User: The target is a Natrialbaceae protein annotated as "Tat (twin-arginine translocation) pathway signal sequence": MVSRRNLLTSIATLTSATLAGCSTFLEEESDRHYANMYNGAEKPHDFVVTVTNKAGETIFDHEYELGARSADENRIIDGTPREVTVTIDDTNPVQFPWAPRDGVGTYPEDGCSEGTSASLVIYYQMATEEEITPIYGCATVRDQ

The starting design is a 75-residue minibinder: MSEKLRRVVERVIEESRKRYEEFKDADVSVNEFAVPGRAFVFVIHSKKDDPKRKLVVFIEDEGEEEPRIEVDLLG

Co-folded model of the target and the binder:
Amino acid sequence: MVSRRNLLTSIATLTSATLAGCSTFLEEESDRHYANMYNGAEKPHDFVVTVTNKAGETIFDHEYELGARSADENRIIDGTPREVTVTIDDTNPVQFPWAPRDGVGTYPEDGCSEGTSASLVIYYQMATEEEITPIYGCATVRDQ
Amino acid sequence: MSEKLRRVVERVIEESRKRYEEFKDADVSVNEFAVPGRAFVFVIHSKKDDPKRKLVVFIEDEGEEEPRIEVDLLG
Repeated sequence: MVSRRNLLTSIATLTSATLAGCSTFLEEESDRHYANMYNGAEKPHDFVVTVTNKAGETIFDHEYELGARSADENRIIDGTPREVTVTIDDTNPVQFPWAPRDGVGTYPEDGCSEGTSASLVIYYQMATEEEITPIYGCATVRDQ
Repeated sequence: MSEKLRRVVERVIEESRKRYEEFKDADVSVNEFAVPGRAFVFVIHSKKDDPKRKLVVFIEDEGEEEPRIEVDLLG
């Protein structure tokens, strides 16, 4: 008389909790960020961009094959970024912190407004003096 | 670059120098990018005595509408 009631309770609890967790996980728009790679050079380059979180886990890893004065935009970084690594062709990597509040750009002190999320532009050879210029802002969260 | 976008760039440079006294004598770079389906350019003003201090103007031609212009101060 007892086992059937216990079994139904256990199944419902596990099923409900699991499915509810999946729905909550889909609202991770606050944990969604964007990467943009801009090749400002007059010749083609390959860029490997890797982003890690606080635990050192890779949350973004992409190889961009970009022609002269070309860009690739709005690639999703899922998670909370801590450090960005950029390898240009076969050169030694360049590393910098993910620091929208302390960096350059339009990222507001209080974070992006609802419906927008932090974005990073990695600008290779902007103007004349720097190899990599990180620029932070807010991008509209969209399905594409 | 289209003639439409070139004329906007020229006006942006002129207006930027009027509006932003600190960049009146800045070095100006015009960076056009090839991105499928988009026509945009960055106009970058760099202070001569502090080149990390920049006025960056993003200009995008979205077709029949007025170009979209966004301004950022860096440094």

Where do they meet?

Model: The binder's Phe33 lies among target Tyr38, Asn39, Gly40, Arg69, Ser70 and Tyr123, while binder Ala34 forms a backbone hydrogen bond with Arg69. Binder Phe40 and Phe42 also cover target Tyr38, and binder Ile44 and Leu74 meet target Met126. Salt bridges reach target Glu73 and Glu129. All structures and outcomes here are computed predictions, not measurements.

User: In the binder's first strand, Asn31 rests against target Arg69 and Glu32 grazes it. Could N31H+E32Y weaken the interaction?

Model: Yes, it is predicted to weaken it, so the starting design remains the current lead. The variant has no reliable placement, and neither mutation can be singled out.

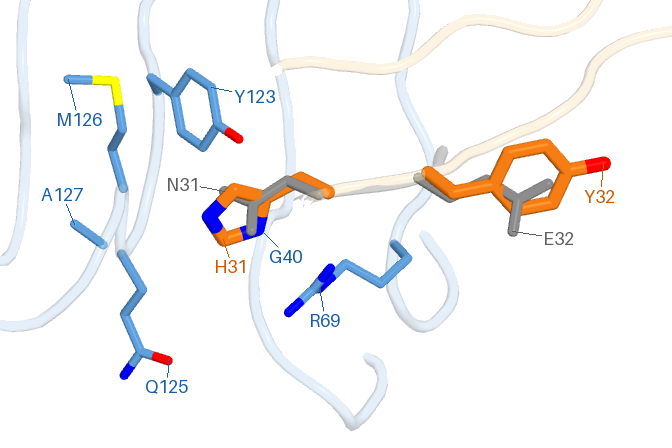
N31H+E32Y overlaid on the earlier pose, with old side chains gray, new ones orange, and target residues, including Arg69 and Tyr123, blue. Here and below, any dashes link polar atoms that lie close in one sampled model; the text counts only contacts that most of the models share.

User: Binder Asn31 and Ala34 both contact target Arg69, the latter through its backbone. How does N31E+A34K change affinity?

Model: It lowers predicted affinity and is dropped. The pose is uncertain. Lysine might be repelled by Arg69, but this trial cannot separate the mutations.

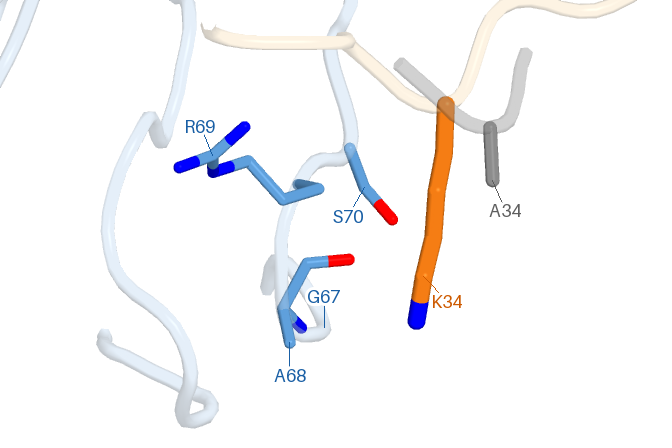
A34K overlaid on the earlier pose, near target Arg69 and Ser70.

User: In binder strand three, Lys54 pairs with target Glu129 and Phe58 has no lasting contact. In strand four, Asp72 meets target Thr106. Say what K54R+F58K+D72Y does to the interaction.

Model: It tightens the modelled interaction and becomes the current lead. The binder shifts: Arg54 forms a salt bridge with target Glu131, Lys58 hydrogen-bonds to target Tyr38, and Tyr72 lies against target Gly105 and Ile135. Added polar bonding and ring packing may both contribute.

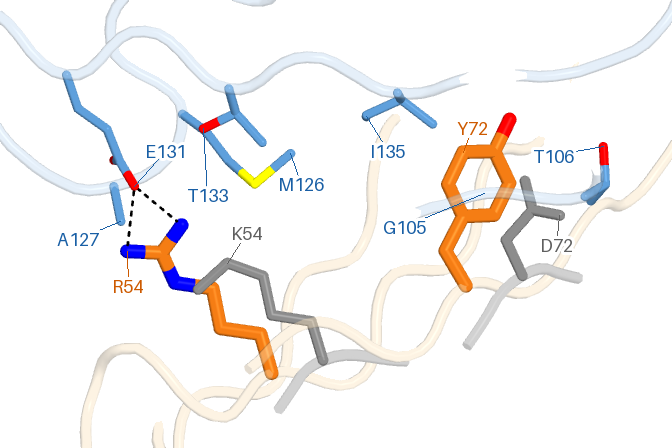
D72Y and K54R with target Gly105, Glu131 and Ile135.

User: Binder Asn31 now hydrogen-bonds to target Arg69 and Tyr123, while Ser46 in binder strand two has no regular partner. Which binds more tightly, N31D+S46T or the current lead?

Model: The variant is predicted to, and both mutations carry forward. Asp31 keeps the Tyr123 bond and forms a salt bridge with Arg69. Target Ala127 gains packing from binder Ile44 and a light touch from Thr46. The charge pairing is a plausible cause, though it is not tested alone.

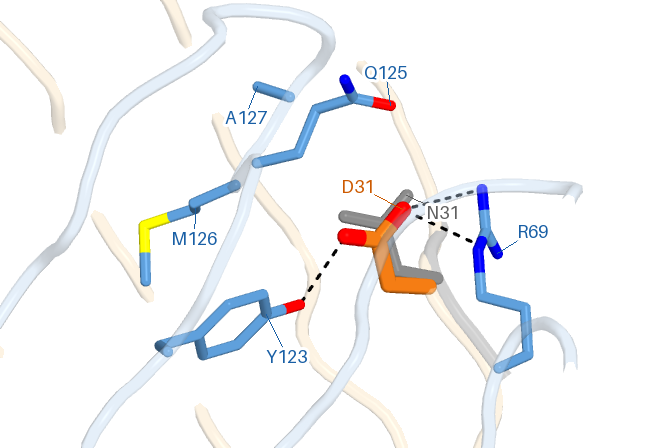
N31D with target Arg69, Tyr123 and Ala127.

User: Phe40, in binder strand two, leans on target Tyr38. Would F40R strengthen the grip?

Model: No, the predicted grip is far weaker, and the lead stands. No dependable pose emerges, so contacts cannot explain the loss.

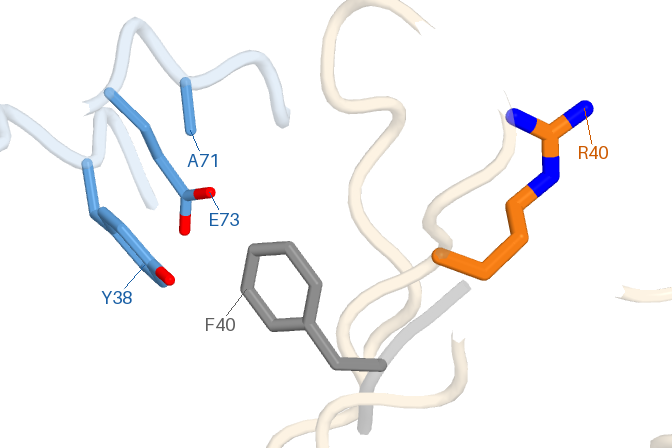
F40R with target Tyr38, Ala71 and Glu73.

User: Binder Arg54 pairs with target Glu131 and hydrogen-bonds to the backbone of target Met126. Could R54W weaken the interaction?

Model: Yes, a large weakening is expected, so Arg54 stays. The new contacts are uncertain, but tryptophan cannot form a salt bridge and may be too bulky here.

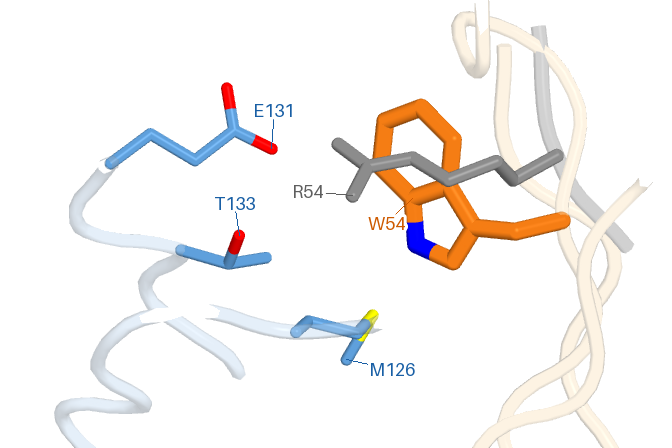
R54W overlaid on the earlier pose, near target Met126 and Glu131.

User: Ile44, in binder strand two, sits against target Met126 and Ala127. How does I44F change affinity?

Model: Computed affinity falls sharply, and Ile44 is retained. The variant cannot be placed reliably. Both side chains are hydrophobic, which suggests that the ring's size or shape is the problem.

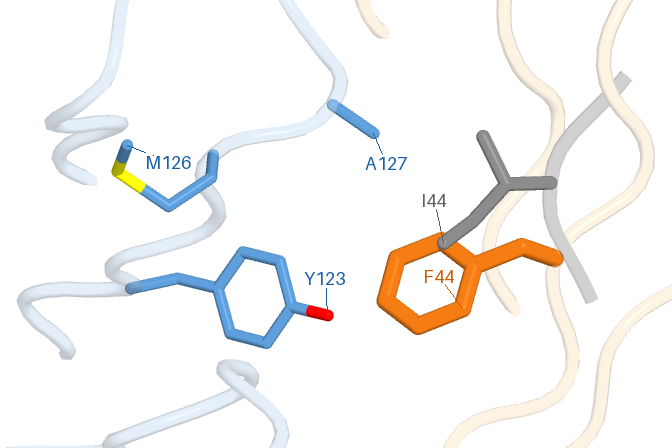
I44F with target Tyr123, Met126 and Ala127.

User: The binder's loop residue Arg38 pairs with target Glu73, its Arg54 holds target Glu131 and Met126, and its Glu70, in strand four, meets target Thr106. Say what R38E+R54N+E70I does to the interaction.

Model: It greatly loosens the predicted interaction and is discarded. There is no trustworthy pose, but removing two arginines that face glutamates, and making one acidic, plausibly spoils the charge match.

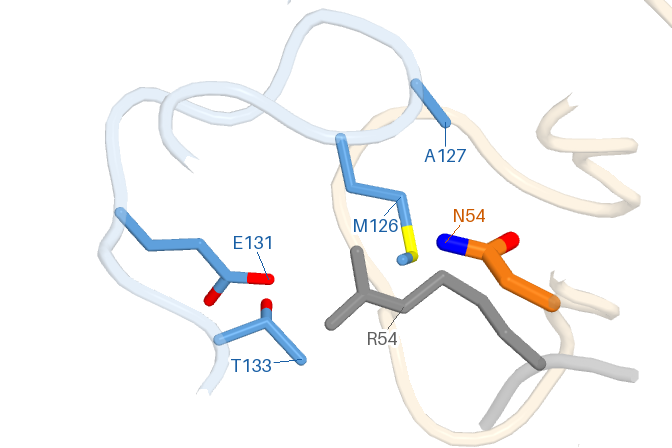
R54N overlaid on the earlier pose, near target Met126 and Glu131.

User: In binder strand four, Leu74 rests on target Val104 and Leu73 brushes it. Which binds more tightly, L73N+L74I or the current lead?

Model: The lead, by a wide predicted margin. The variant shifts, and neither new residue holds a contact. Binder Phe40 also leaves target Tyr38, and binder Glu70 leaves target Thr106. One or both leucines may help seat the sheet.

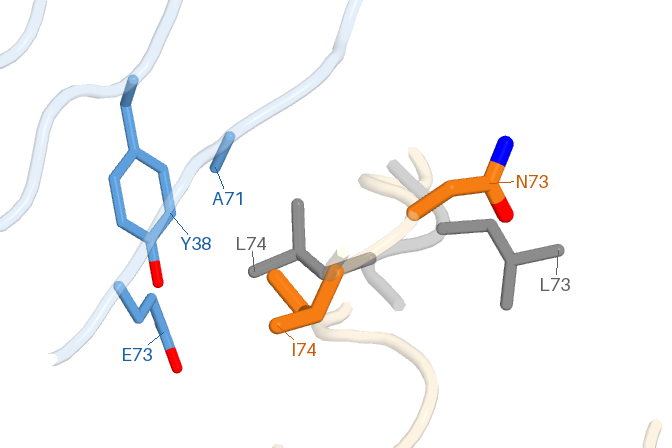
L73N+L74I with the old binder overlaid on the new pose, showing target Tyr38, Ala71 and Glu73.

User: Ser29, in binder strand one, skims target Ala127, and binder Phe40 still covers target Tyr38. Would S29M+F40R strengthen the grip?

Model: Yes, predicted binding strengthens, making this the current lead. Arg40 lies against Tyr38 and forms a salt bridge with target Glu73, despite the like charge of target Arg142 nearby. Binder Ala34 adds a backbone bond to target Ala71, and binder Ile44 and Arg54 gain packing on target Tyr123 and Met126, respectively. Some packing on target Arg69, Ala127 and Thr106 is lost.

F40R alone does badly on the same lead, so its effect depends on S29M. Met29 only grazes target Met126, which leaves that rescue unexplained.

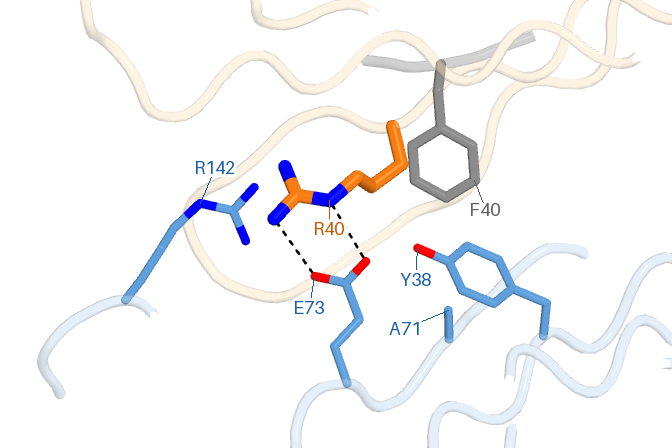
F40R with target Tyr38, Glu73 and Arg142.

User: Val56, in binder strand three, contacts target Met126. Could V56I weaken the interaction?

Model: Yes, the prediction is much weaker, so Val56 stays. Ile56 still meets Met126, but binder Arg54 and Leu74 lose their packing there, while binder Glu70 regains target Thr106. The extra carbon may crowd the side chains that share this methionine.

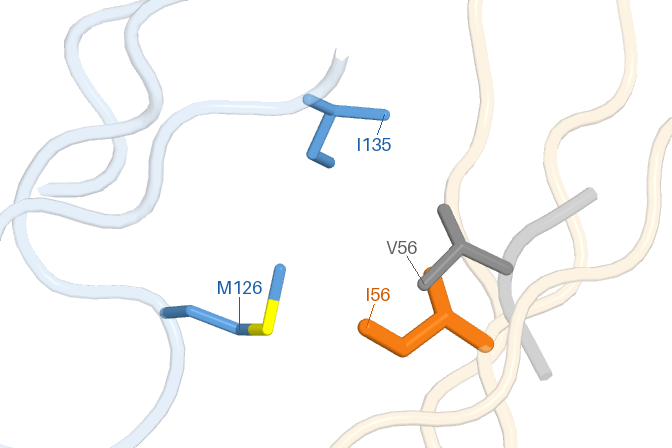
V56I with target Met126 and Ile135.

User: Binder Ala34 makes backbone bonds with target Arg69 and Ala71, and binder Glu70 currently has no persistent contact. How does A34E+E70K change affinity?

Model: It lowers expected affinity steeply and is not kept. The backbone bonds survive and Lys70 finds no partner, but the binder shifts. Its Arg40 loses target Glu73 and its Phe42 loses target Tyr38, while its Val41 and Val43 meet target Tyr38 and Tyr123. Those valine contacts seem a poor exchange for a salt bridge and aromatic packing.

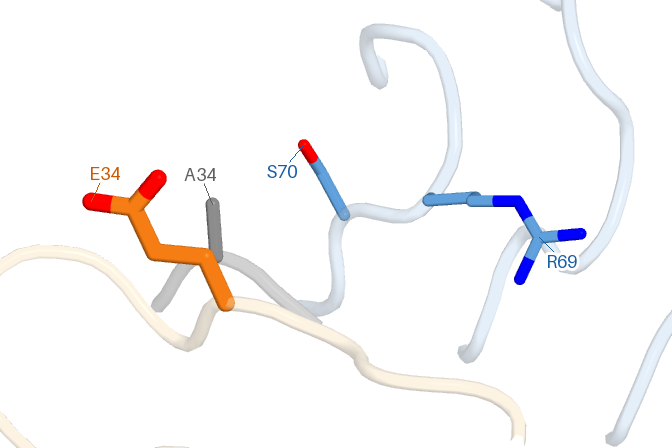
A34E with target Arg69 and Ser70.

User: Binder Asp31 has a salt bridge to target Arg69 and a hydrogen bond to target Tyr123. Say what D31E does to the interaction.

Model: It tightens the computed interaction and joins the current lead. Glu31 trades the salt bridge for packing against Arg69, keeps the Tyr123 bond, and hydrogen-bonds to the backbone of target Ala127. Binder Met29 settles on Ala127 and binder Arg54 pairs with target Glu129, though binder Ile44 leaves Tyr123.

The longer reach probably helps. This also casts suspicion on A34K in the earlier N31E+A34K trial, although the background differs.

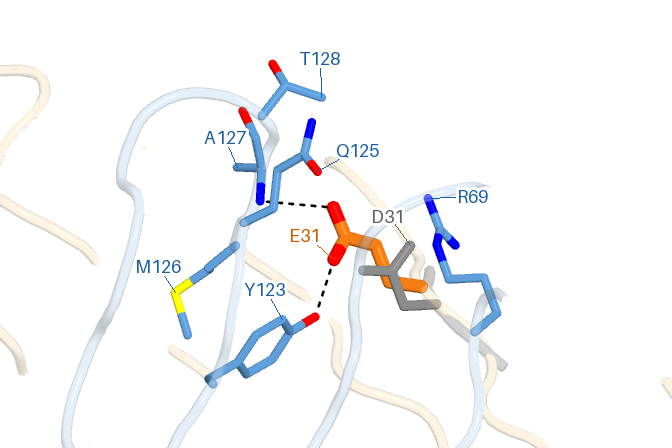
D31E with target Arg69, Tyr123 and Ala127.

User: Binder Phe33 nestles among target Tyr38, Arg69, Tyr123 and their neighbours, while binder Arg40 engages target Tyr38 and Glu73. Which binds more tightly, F33D+R40D or the current lead?

Model: The lead is predicted to bind far more tightly and is retained. The variant has no settled pose. Losing the ring and facing Glu73 with an acid could each be costly.

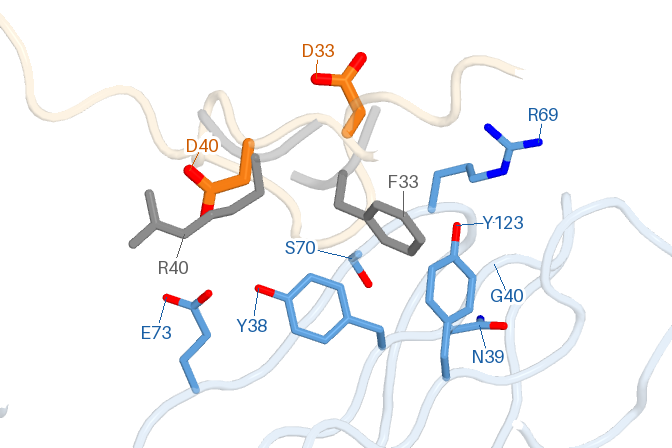
F33D+R40D overlaid on the earlier pose, near target Tyr38, Arg69, Glu73 and Tyr123.

User: The binder's loop residue Pro51 lightly touches target Glu129, and its Leu73 brushes target Val104 and Gly105. Would P51I+L73F strengthen the grip?

Model: No, predicted binding stays roughly level, and the lead is unchanged. The pose is different, with Phe73 against target Arg5 and Ile51 lacking a stable contact, so the tie says little about how either fits the lead's interface.

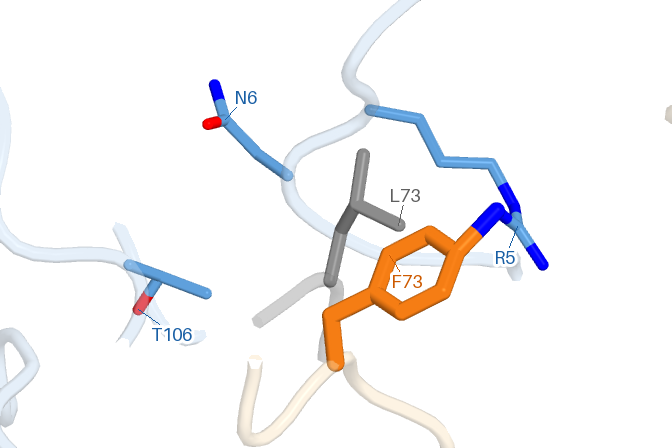
L73F with the old binder overlaid on the new pose, showing target Arg5, Asn6 and Thr106.

User: In binder strand one, Val30 makes no consistent contact, while Phe33 occupies the patch around target Tyr38 and Tyr123. Could V30P+F33W weaken the interaction?

Model: Yes, it is predicted to weaken it greatly, and both mutations are dropped. Trp33 touches the same residues and Pro30 gains no partner. Binder Met29 and Glu31 lose target Ala127, binder Arg54 loses its packing on target Met126, and binder Arg38 nears the like-charged target Arg142. Proline may distort the strand, or the larger ring may displace it.

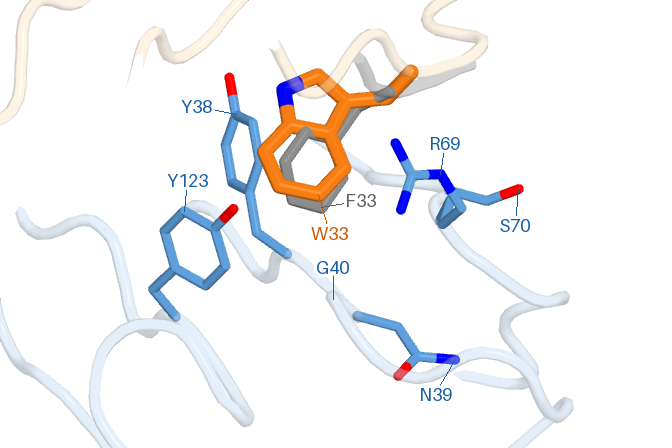
F33W with target Tyr38, Gly40, Arg69 and Tyr123.

User: Which design is best overall?

Model: The best carries S29M+N31E+F40R+S46T+K54R+F58K+D72Y: MSEKLRRVVERVIEESRKRYEEFKDADVMVEEFAVPGRARVFVIHTKKDDPKRRLVVKIEDEGEEEPRIEVYLLG

Its interface is modelled with confidence, and its predicted binding is far better than the starting design's.

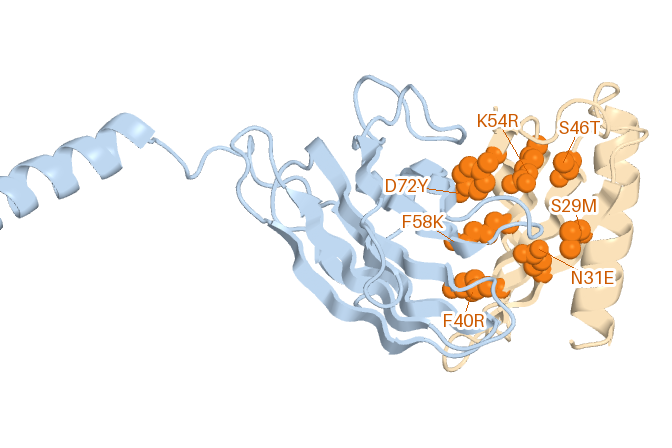
The final complex, with the target pale blue, the binder pale orange and the side chains that differ from the start as orange spheres.

User: What does this target want from a binder?

Model: The predictions favor an aromatic centre, with binder Phe33 and Phe42 against target Tyr38 and Tyr123, beside a small Ala34 whose backbone pairs with target Arg69 and Ala71. Around target Met126, they favor closely fitted aliphatic side chains at binder Ile44, Val56 and Leu74. Binder Tyr72, introduced with other mutations, extends the packing to target Gly105 and Ile135.

Among polar residues, they favor glutamate at binder position 31, reaching target Tyr123 and Ala127, and positive charges facing the target's acids: binder Arg54 at Glu129, and binder Arg38 and Arg40 at Glu73. Arg40 is favored only alongside Met29.

They disfavor enlarging binder Ile44 or Val56 and putting tryptophan at 54. Less certainly, since these mutations come in combinations, they argue against acids at binder positions 33, 38 and 40, charges at 34, proline at 30, tryptophan at 33, and replacing both leucines at 73 and 74.